# Design review: a nanobody against a PTS EIIA type-4 domain-containing protein

Target, a PTS EIIA type-4 domain-containing protein from Bacilli: MIAILVGSHGNYAKEALKSAEMVIGEQKNTAYFTLTEMMDLSMTIEAAEVAYQSLDKETGTLILTDIVGGTPTNVATVLKKKGKNISLLAGFNMPLLLEALLNREQELEELVVYLKELFEGTLTEII

Starting nanobody, numbered sequentially along the chain: QVQLVESGGGLVQPGGSLRLSCAASGSVPDLFSMGWYRQAPGEQRESVASMFTSGYAYYADSVKGRFTISRDNAKNTVALQMNSLKPEDTAVYYCHADSRVNFRRLRYWGQGTQVTVSS

This is the structural model for those sequences.
């Protein structure tokens, strides 16, 4: 099953995964990394590497980060360049995370396209 | 509920062309994507091409530049133009169509159509 690695400033990634599991139950083959105020770039890279190595990467890895241009995304870019079969999306929300977790039966590239096409519909005005 | 009906398979020589077609019928929900998978003997089913209602097309690396997917959203039909066919393209080709329910992709499959590329 596709591995999911979530990275963020602060605890957003950790809490997003916990919240997702409240909705859909326990999810296997997931990890997170965090940039805290006490961490420099090197420490953040190390934390992300440890999280990445804890995953079963046989069917590929999807990395989700909070914002484009942020340190978590830069760290994830380093992982993507060094690893194999890694995709990276910056700017996830809860519906997108739920869909990523529940639709891991397809190829990684197919999942990425699915999530990108879905994204516009994840924000809904309630009238 | 949804029935997918495929056509256009057959036997062709290397370098030849085939056009596959698929139509969805019955109680058809909003189909946010339609596309094609294939399965060769002894192999796992693999994605070939998909098209979303937006018009965005995905192609597997092995078929880029040779295959073209097209879709008529109003008619719920999808077609695959296969050019420059190779023996490695020999497989059963399955149409698929996708809807979404409760954050899950719900996929419907056709019966498959045989494509054989052989001299």
């Amino acid at each position: 099953m596709i591995a999911i690695l979530v990275g963020s400033h602060g605890n957003y990634a950790k809490e997003a995964l916990k919240s997702a599991e409240m909705v859909i139950g326990e999810q296997k083959n997931t990890a997170y990394f965090t940039l805290t105020e006490m961490m420099d770039l090197s420490m953040t890279i190390e934390a992300a590497e440890v999280a990445y190595q804890s995953l079963d990467k046989e069917t590929g890895t999807l990395i989700l980060t909070d914002i484009v241009g942020g340190t978590p995304t830069n760290v994830a870019t380093v992982l993507k360049k060094k690893g194999k079969n890694i995709s990276l999306l910056a700017g996830f929300n809860m519906p997108l995370l739920l869909e990523a977790l529940l639709n891991r039966e397809q190829e990684l590239e197919e999942l990425v396209v699915y999530l990108k096409e879905l994204f516009e519909g994840t924000l809904t005005e309630i009238i | 509920q949804v029935q997918l009906v495929e056509s256009g398979g057959g036997l062709v020589q290397p370098g030849g062309s085939l056009r596959l077609s698929c139509a969805a019928s019955g109680s058809v929900p909003d189909l946010f994507s339609m596309g094609w998978y294939r399965q060769a003997p002894g192999e796992q089913r693999e994605s070939v091409a998909s098209m979303f209602t937006s018009g965005y097309a995905y192609y597997a690396d092995s078929v880029k530049g040779r295959f073209t997917i097209s879709r008529d959203n109003a008619k719920n039909t999808v077609a695959l133009q296969m050019n420059s066919l190779k023996p490695e393209d020999t497989a059963v080709y399955y149409c698929h169509a996708d809807s979404r329910v409760n954050f899950r992709r719900l996929r419907y499959w056709g019966q498959g159509t045989q494509v054989t590329v052989s001299s």

All structures and binding effects here are model predictions, and none is an experimental measurement.

## 1. Arg105Glu

The binder is changed by Arg105Glu, and predicted binding is impaired. The replacement reverses a charge in CDR3, but neither version can be placed reliably on the target, so contacts cannot explain the loss. The starting design remains the incumbent.

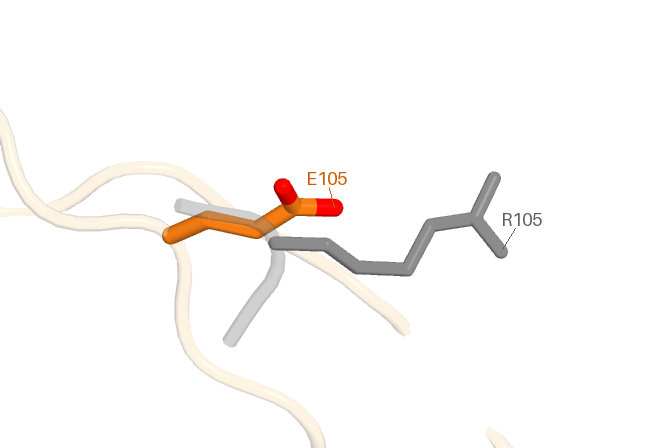
Arg105Glu, with the old binder laid onto the new pose, the old side chain gray and the new orange; target residues, otherwise blue, are too distant to draw. These views use one predicted model apiece and draw its polar contacts as dashes; the discussion ignores those that don't recur across predictions.

## 2. Ser33Thr + Phe52Tyr + Asn102Ser

Predicted affinity after Ser33Thr + Phe52Tyr + Asn102Ser is greatly improved. The binder now takes up a defined position, with Tyr52 in CDR2 resting against target Val113, Tyr114 and Glu117. Binder Thr33 in CDR1 makes no lasting contact, and Ser102 in CDR3 only grazes target Glu99.

Tyrosine keeps the aromatic ring and adds a hydroxyl, which may suit this partly polar helical surface, but no single replacement can take the credit. All three carry forward in the new incumbent.

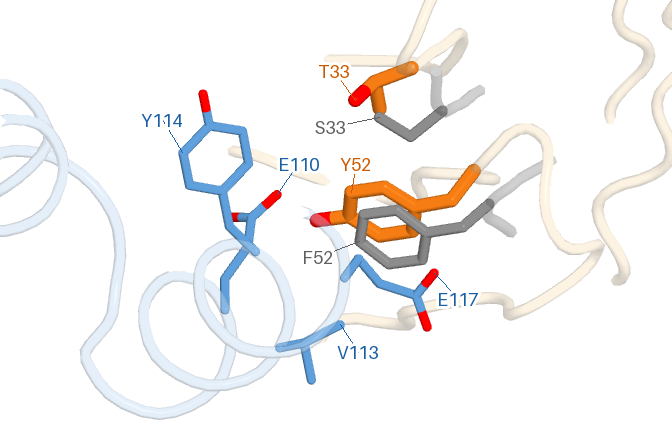
Phe52Tyr and Ser33Thr, shown with target Glu110, Val113, Tyr114 and Glu117.

## 3. Phe103Asp

With Phe103Asp, modelled affinity falls sharply. In the incumbent, this CDR3 phenylalanine lies on a hydrophobic patch formed by target Val23, Ile24, Leu98 and Leu102. The mutant has no dependable binding geometry. Aspartate probably fails because it covers little nonpolar surface and would have to shed water without gaining a polar partner.

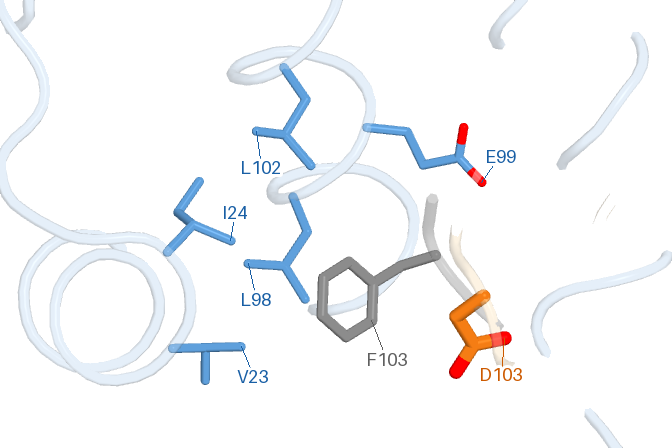
Phe103Asp laid onto the incumbent's pose, near target Val23, Ile24, Leu98 and Leu102.

## 4. Tyr52Ser

Binding is computed for Tyr52Ser, which hurts it badly. The CDR2 ring that meets target Val113, Tyr114 and Glu117 is removed, and the binder's placement becomes uncertain. Serine retains a hydroxyl, so the result suggests that the ring's bulk and reach are what this position needs.

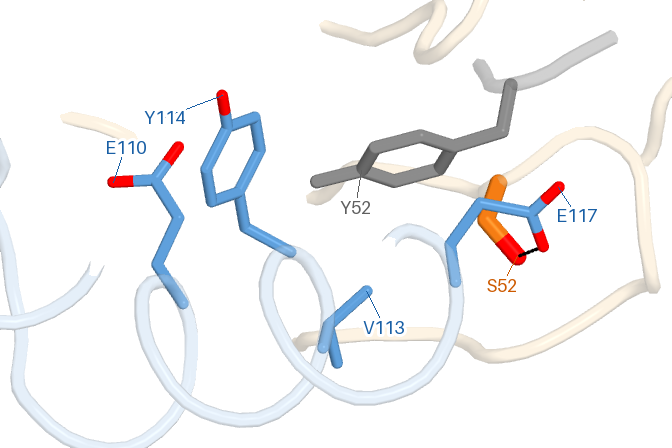
Tyr52Ser beside target Glu110, Val113, Tyr114 and Glu117.

## 5. Ser54Asp

Benchmarked against the incumbent, the Ser54Asp mutant ranks far lower for predicted binding. Ser54 in CDR2 hydrogen-bonds to target Glu117, whereas the mutant finds no clear docking position. Ionized aspartate cannot donate that bond and would bring a negative charge close to the glutamate, plausibly turning attraction into repulsion.

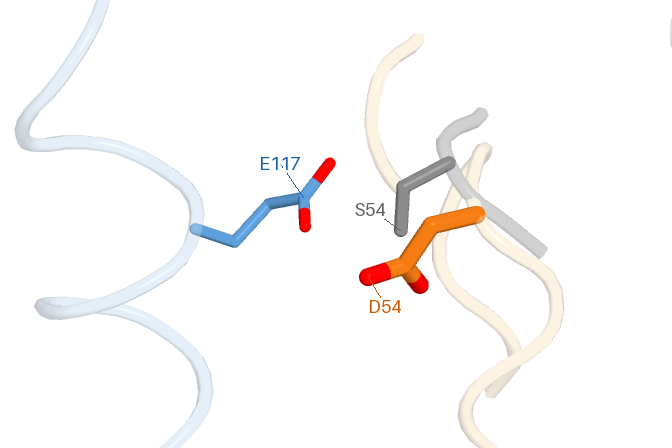
Ser54Asp beside target Glu117.

## 6. Tyr56Ser + Tyr58Lys + Phe103Met

The binder receives Tyr56Ser + Tyr58Lys + Phe103Met, and severe impairment of predicted binding follows. In the incumbent's CDR2, Tyr56 touches target Val113 and Tyr58 lies along target Glu109 and Glu110, while Phe103 in CDR3 covers the hydrophobic patch. No reliable complex emerges for the mutant. Three aromatic rings disappear together, so the loss cannot be assigned to any one of them.

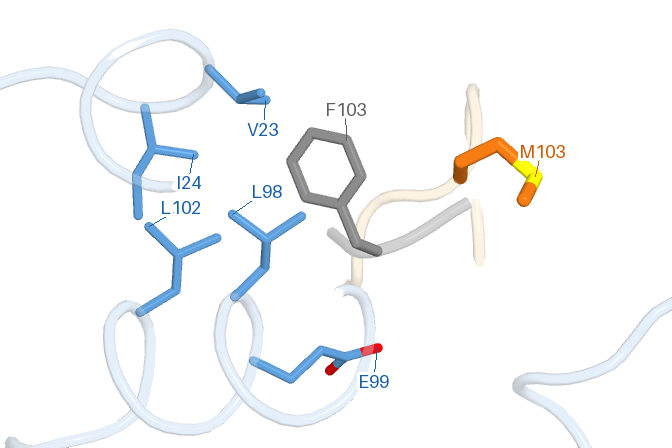
Phe103Met laid onto the incumbent's pose, near target Val23, Ile24, Leu98 and Leu102.

## 7. Phe103Leu

Expected affinity after Phe103Leu is greatly reduced. Leucine is chemically compatible with target Val23, Ile24, Leu98 and Leu102, yet the binder no longer settles into a defined position. Hydrophobicity alone seems insufficient: the patch may need the broader, flatter face of phenylalanine.

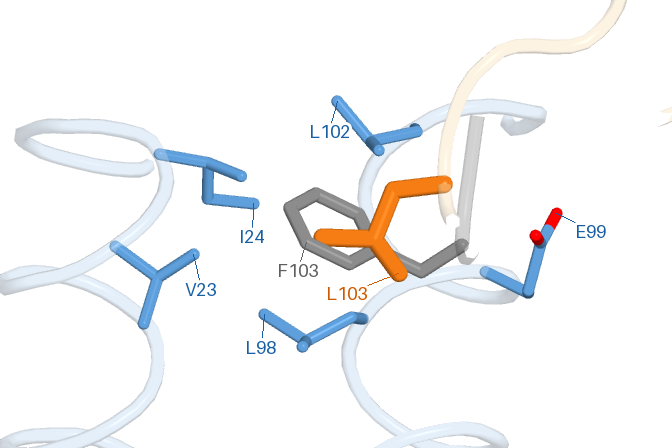
Phe103Leu with target Val23, Ile24, Leu98, Glu99 and Leu102.

## 8. Tyr58Arg + Ser102Ala + Arg104Ser

With Tyr58Arg + Ser102Ala + Arg104Ser, computed affinity drops steeply. Binder Tyr58 normally leans on target Glu109 and Glu110. In CDR3, Ser102 brushes target Glu99, and Arg104 skims that residue and the hydrophobic patch. The mutant's placement is unresolved. Arginine at position 58 might seem a natural partner for the glutamates, but any attraction fails to offset the combined changes.

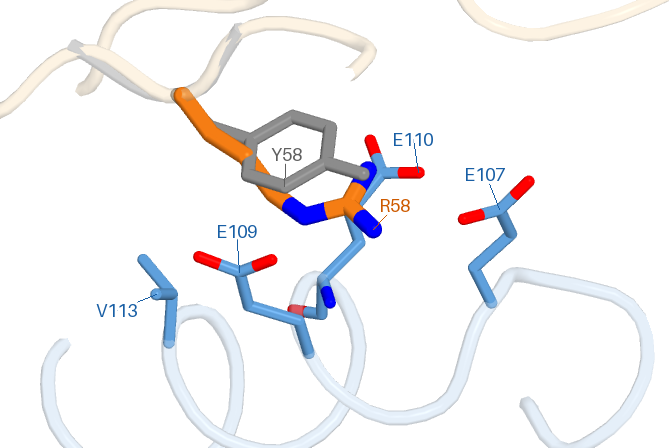
Tyr58Arg laid onto the incumbent's pose, near target Glu107, Glu109, Glu110 and Val113.

## 9. Phe103Asn

Binding is modelled for Phe103Asn, which weakens it greatly. The ring's contacts with target Val23, Ile24, Leu98 and Leu102 give way to an ill-defined complex. Asparagine is about the size of aspartate but neutral, so charge alone is unlikely to explain the earlier loss here. The missing phenyl ring is the common factor.

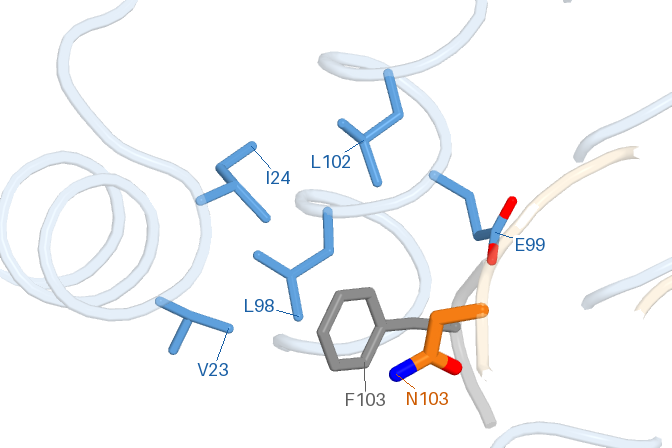
Phe103Asn with target Val23, Ile24, Leu98, Glu99 and Leu102.

## 10. Arg105Asn

Compared with the incumbent, the Arg105Asn mutant ranks far lower for predicted binding. Arg105 in CDR3 lies against target Tyr114, and without it the binder cannot be positioned with confidence. Like glutamate before it, asparagine is shorter and lacks the positive charge. Either difference could matter on this acidic face of the target.

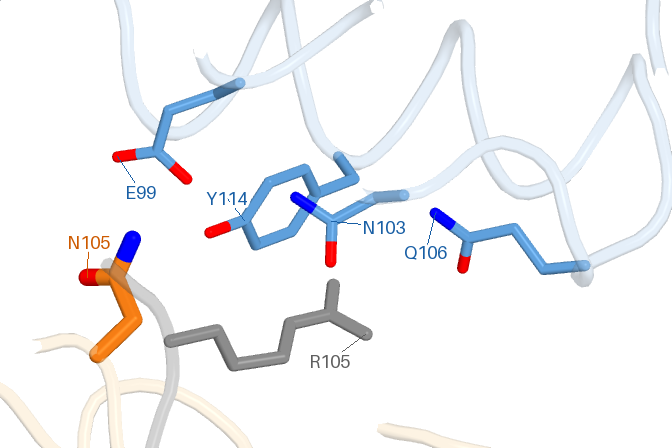
Arg105Asn laid onto the incumbent's pose, near target Glu99, Asn103, Gln106 and Tyr114.

## 11. Tyr52Asp + Ser54Arg + Tyr56Val

CDR2 is changed by Tyr52Asp + Ser54Arg + Tyr56Val, and predicted binding is heavily impaired. The incumbent's Tyr52 spans target Val113, Tyr114 and Glu117, with its Ser54 bonding to Glu117 and its Tyr56 touching Val113. No trustworthy arrangement replaces these contacts. The result agrees with the single replacements at positions 52 and 54, but says little about valine at 56.

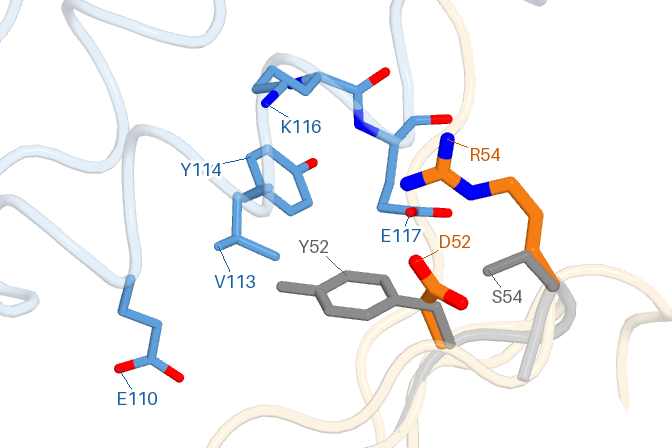
Tyr52Asp and Ser54Arg laid onto the incumbent's pose, near target Val113, Tyr114, Lys116 and Glu117.

## 12. Phe32Tyr + Tyr58Thr + Arg104Thr

Modelled affinity after Phe32Tyr + Tyr58Thr + Arg104Thr is much reduced. Phe32 in CDR1 sits against target Tyr114, Glu117 and Leu118, where an added hydroxyl might be hard to accommodate. The threonines also remove the binder's ring beside target Glu109 and Glu110 and its arginine at the edge of the hydrophobic patch. The mutant lacks a settled orientation, and these effects cannot be separated.

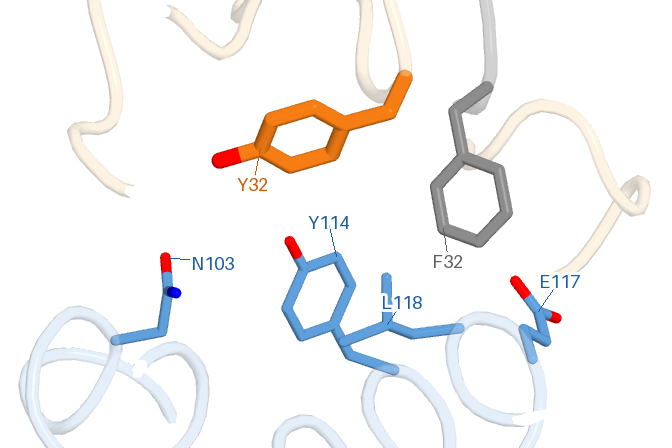
Phe32Tyr with target Asn103, Tyr114, Glu117 and Leu118.

## 13. Thr53Lys

With Thr53Lys, predicted affinity rises. Neither threonine nor lysine at this CDR2 position touches the target consistently, so direct contacts do not explain the gain. Longer-range attraction between the added positive charge and the target's many glutamates is one possibility. Lys53 carries forward in the new incumbent.

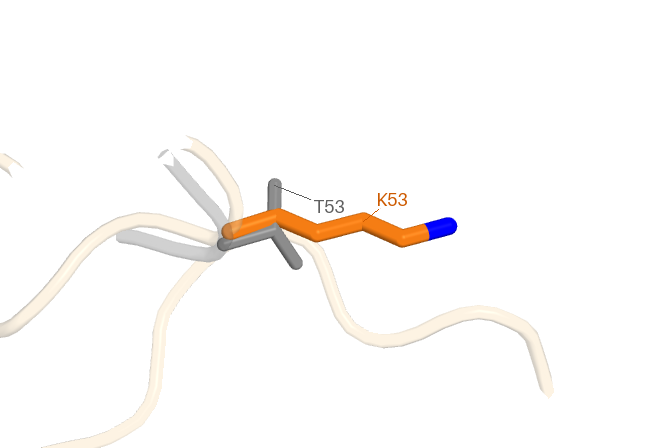
Thr53Lys, with no target residue near enough to draw.

## 14. Tyr58Leu

Binding is computed for Tyr58Leu, which hurts it severely. Here the complex stays defined. Binder Tyr58 lies along target Glu109 and Glu110, whereas Leu58 contacts target Val113. The hydrogen bonds from framework Ser47 and CDR2 Ser50 to target Glu110 also disappear.

Binder Phe103 gains contact with target Glu99, and binder Asp61 no longer sits close to the like-charged target Glu109, but these changes do not compensate. The tyrosine appears to support neighbouring hydrogen bonds as well as making its own contacts, and it stays.

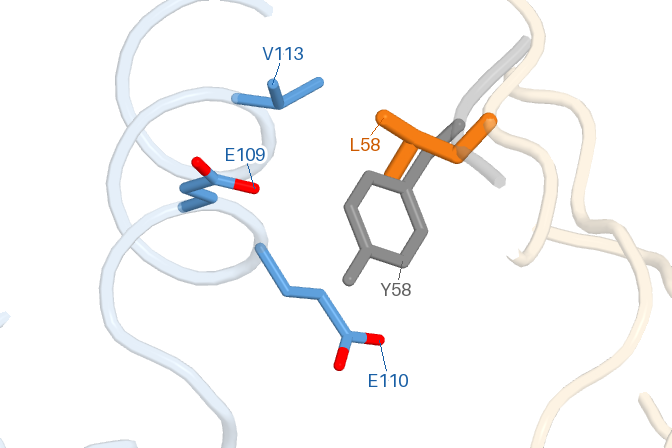
Tyr58Leu with target Glu109, Glu110 and Val113.

## 15. Ser54Leu + Phe103Tyr + Arg104Lys

Set against the incumbent, the Ser54Leu + Phe103Tyr + Arg104Lys mutant ranks far lower for modelled binding. Its position on the target is uncertain. Leucine cannot reproduce the bond from binder Ser54 to target Glu117, and tyrosine would bring a hydroxyl to the hydrophobic patch. Either could be costly. Lysine keeps the charge of the binder's lightly engaged Arg104, but its own effect is not isolated.

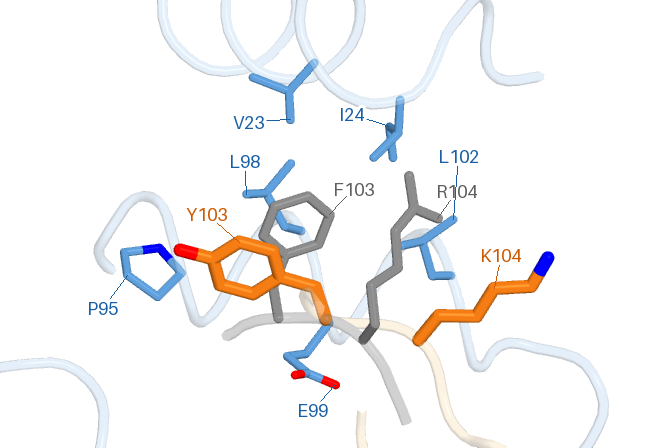
Phe103Tyr and Arg104Lys with target Val23, Ile24, Pro95, Leu98, Glu99 and Leu102.

## 16. Tyr52Ile + Ser54Tyr + Tyr58Ser

The binder takes on Tyr52Ile + Ser54Tyr + Tyr58Ser, and a large loss of predicted binding follows. CDR2 gives up two rings that line the target helix from Glu109 to Glu117, while a bulky ring replaces the small serine bonded to Glu117. No convincing complex results. Where the aromatic residues sit in this loop probably matters, although the individual costs are unknown.

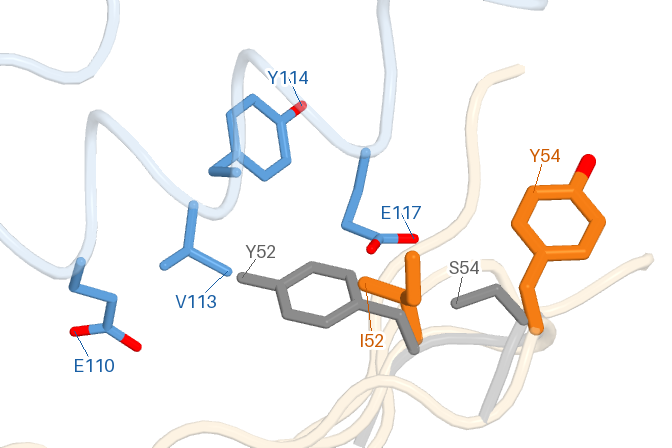
Tyr52Ile and Ser54Tyr laid onto the incumbent's pose, near target Glu110, Val113, Tyr114 and Glu117.

## 17. Tyr56Ser

Predicted affinity after Tyr56Ser is improved. Where Tyr56 in CDR2 rests on target Val113, Ser56 sits against target Glu117 and hydrogen-bonds to it, joining binder Ser54. That polar contact appears to be worth more than the ring's packing.

The same replacement is part of mutant 6, whose loss therefore more likely stems from positions 58 and 103, although that mutant also lacks Lys53. Ser56 is kept.

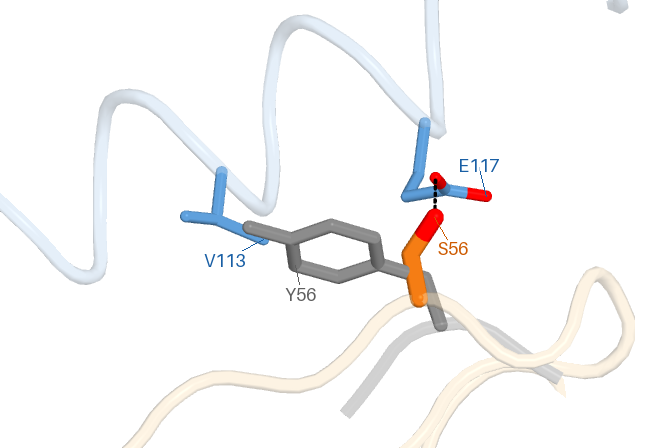
Tyr56Ser with target Val113 and Glu117.

## The resulting design and what the target favors

The best design carries Ser33Thr + Phe52Tyr + Thr53Lys + Tyr56Ser + Asn102Ser. It has a confidently modelled interface and is predicted to bind far better than the start.

Final sequence: QVQLVESGGGLVQPGGSLRLSCAASGSVPDLFTMGWYRQAPGEQRESVASMYKSGSAYYADSVKGRFTISRDNAKNTVALQMNSLKPEDTAVYYCHADSRVSFRRLRYWGQGTQVTVSS

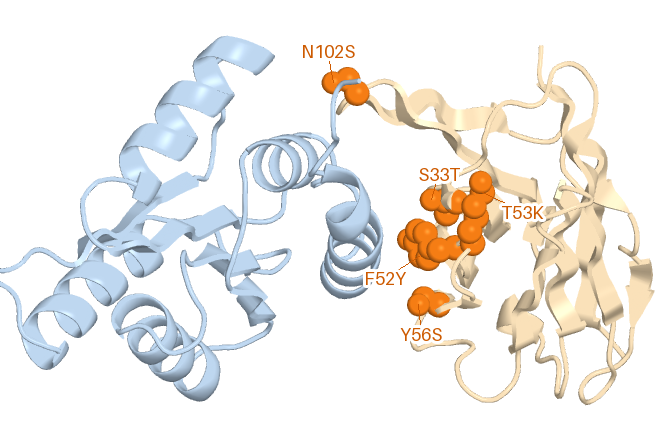
The whole final complex, with the target pale blue, the binder pale orange and side chains that differ from the start as orange spheres.

The predictions favor aromatic side chains at specific binder positions. Phe103 covers target Val23, Ile24, Leu98 and Leu102, and even leucine is a poor substitute. Tyr52 and Tyr58 line the target helix from Glu109 to Glu117. Binder Phe32 extends that coverage to target Leu118, though it is never varied alone.

Around these rings, the models favor small hydrogen-bond donors and positive charge. Binder Ser47 and Ser50 bond to target Glu110, and Ser54 and Ser56 to target Glu117. Binder Arg105 lies against target Tyr114 and bonds to target Asn103 and Gln106. Binder Lys64, Arg100 and Arg107 form salt bridges with target Glu109, Glu99 and Glu105, respectively. No mutant probes those bridges, or the possible repulsion between binder Asp61 and target Glu109.

On the binder, the predictions argue against removing the rings at 52, 58 or 103, placing an acid at 54, or trading Arg105 for a shorter neutral or acidic side chain.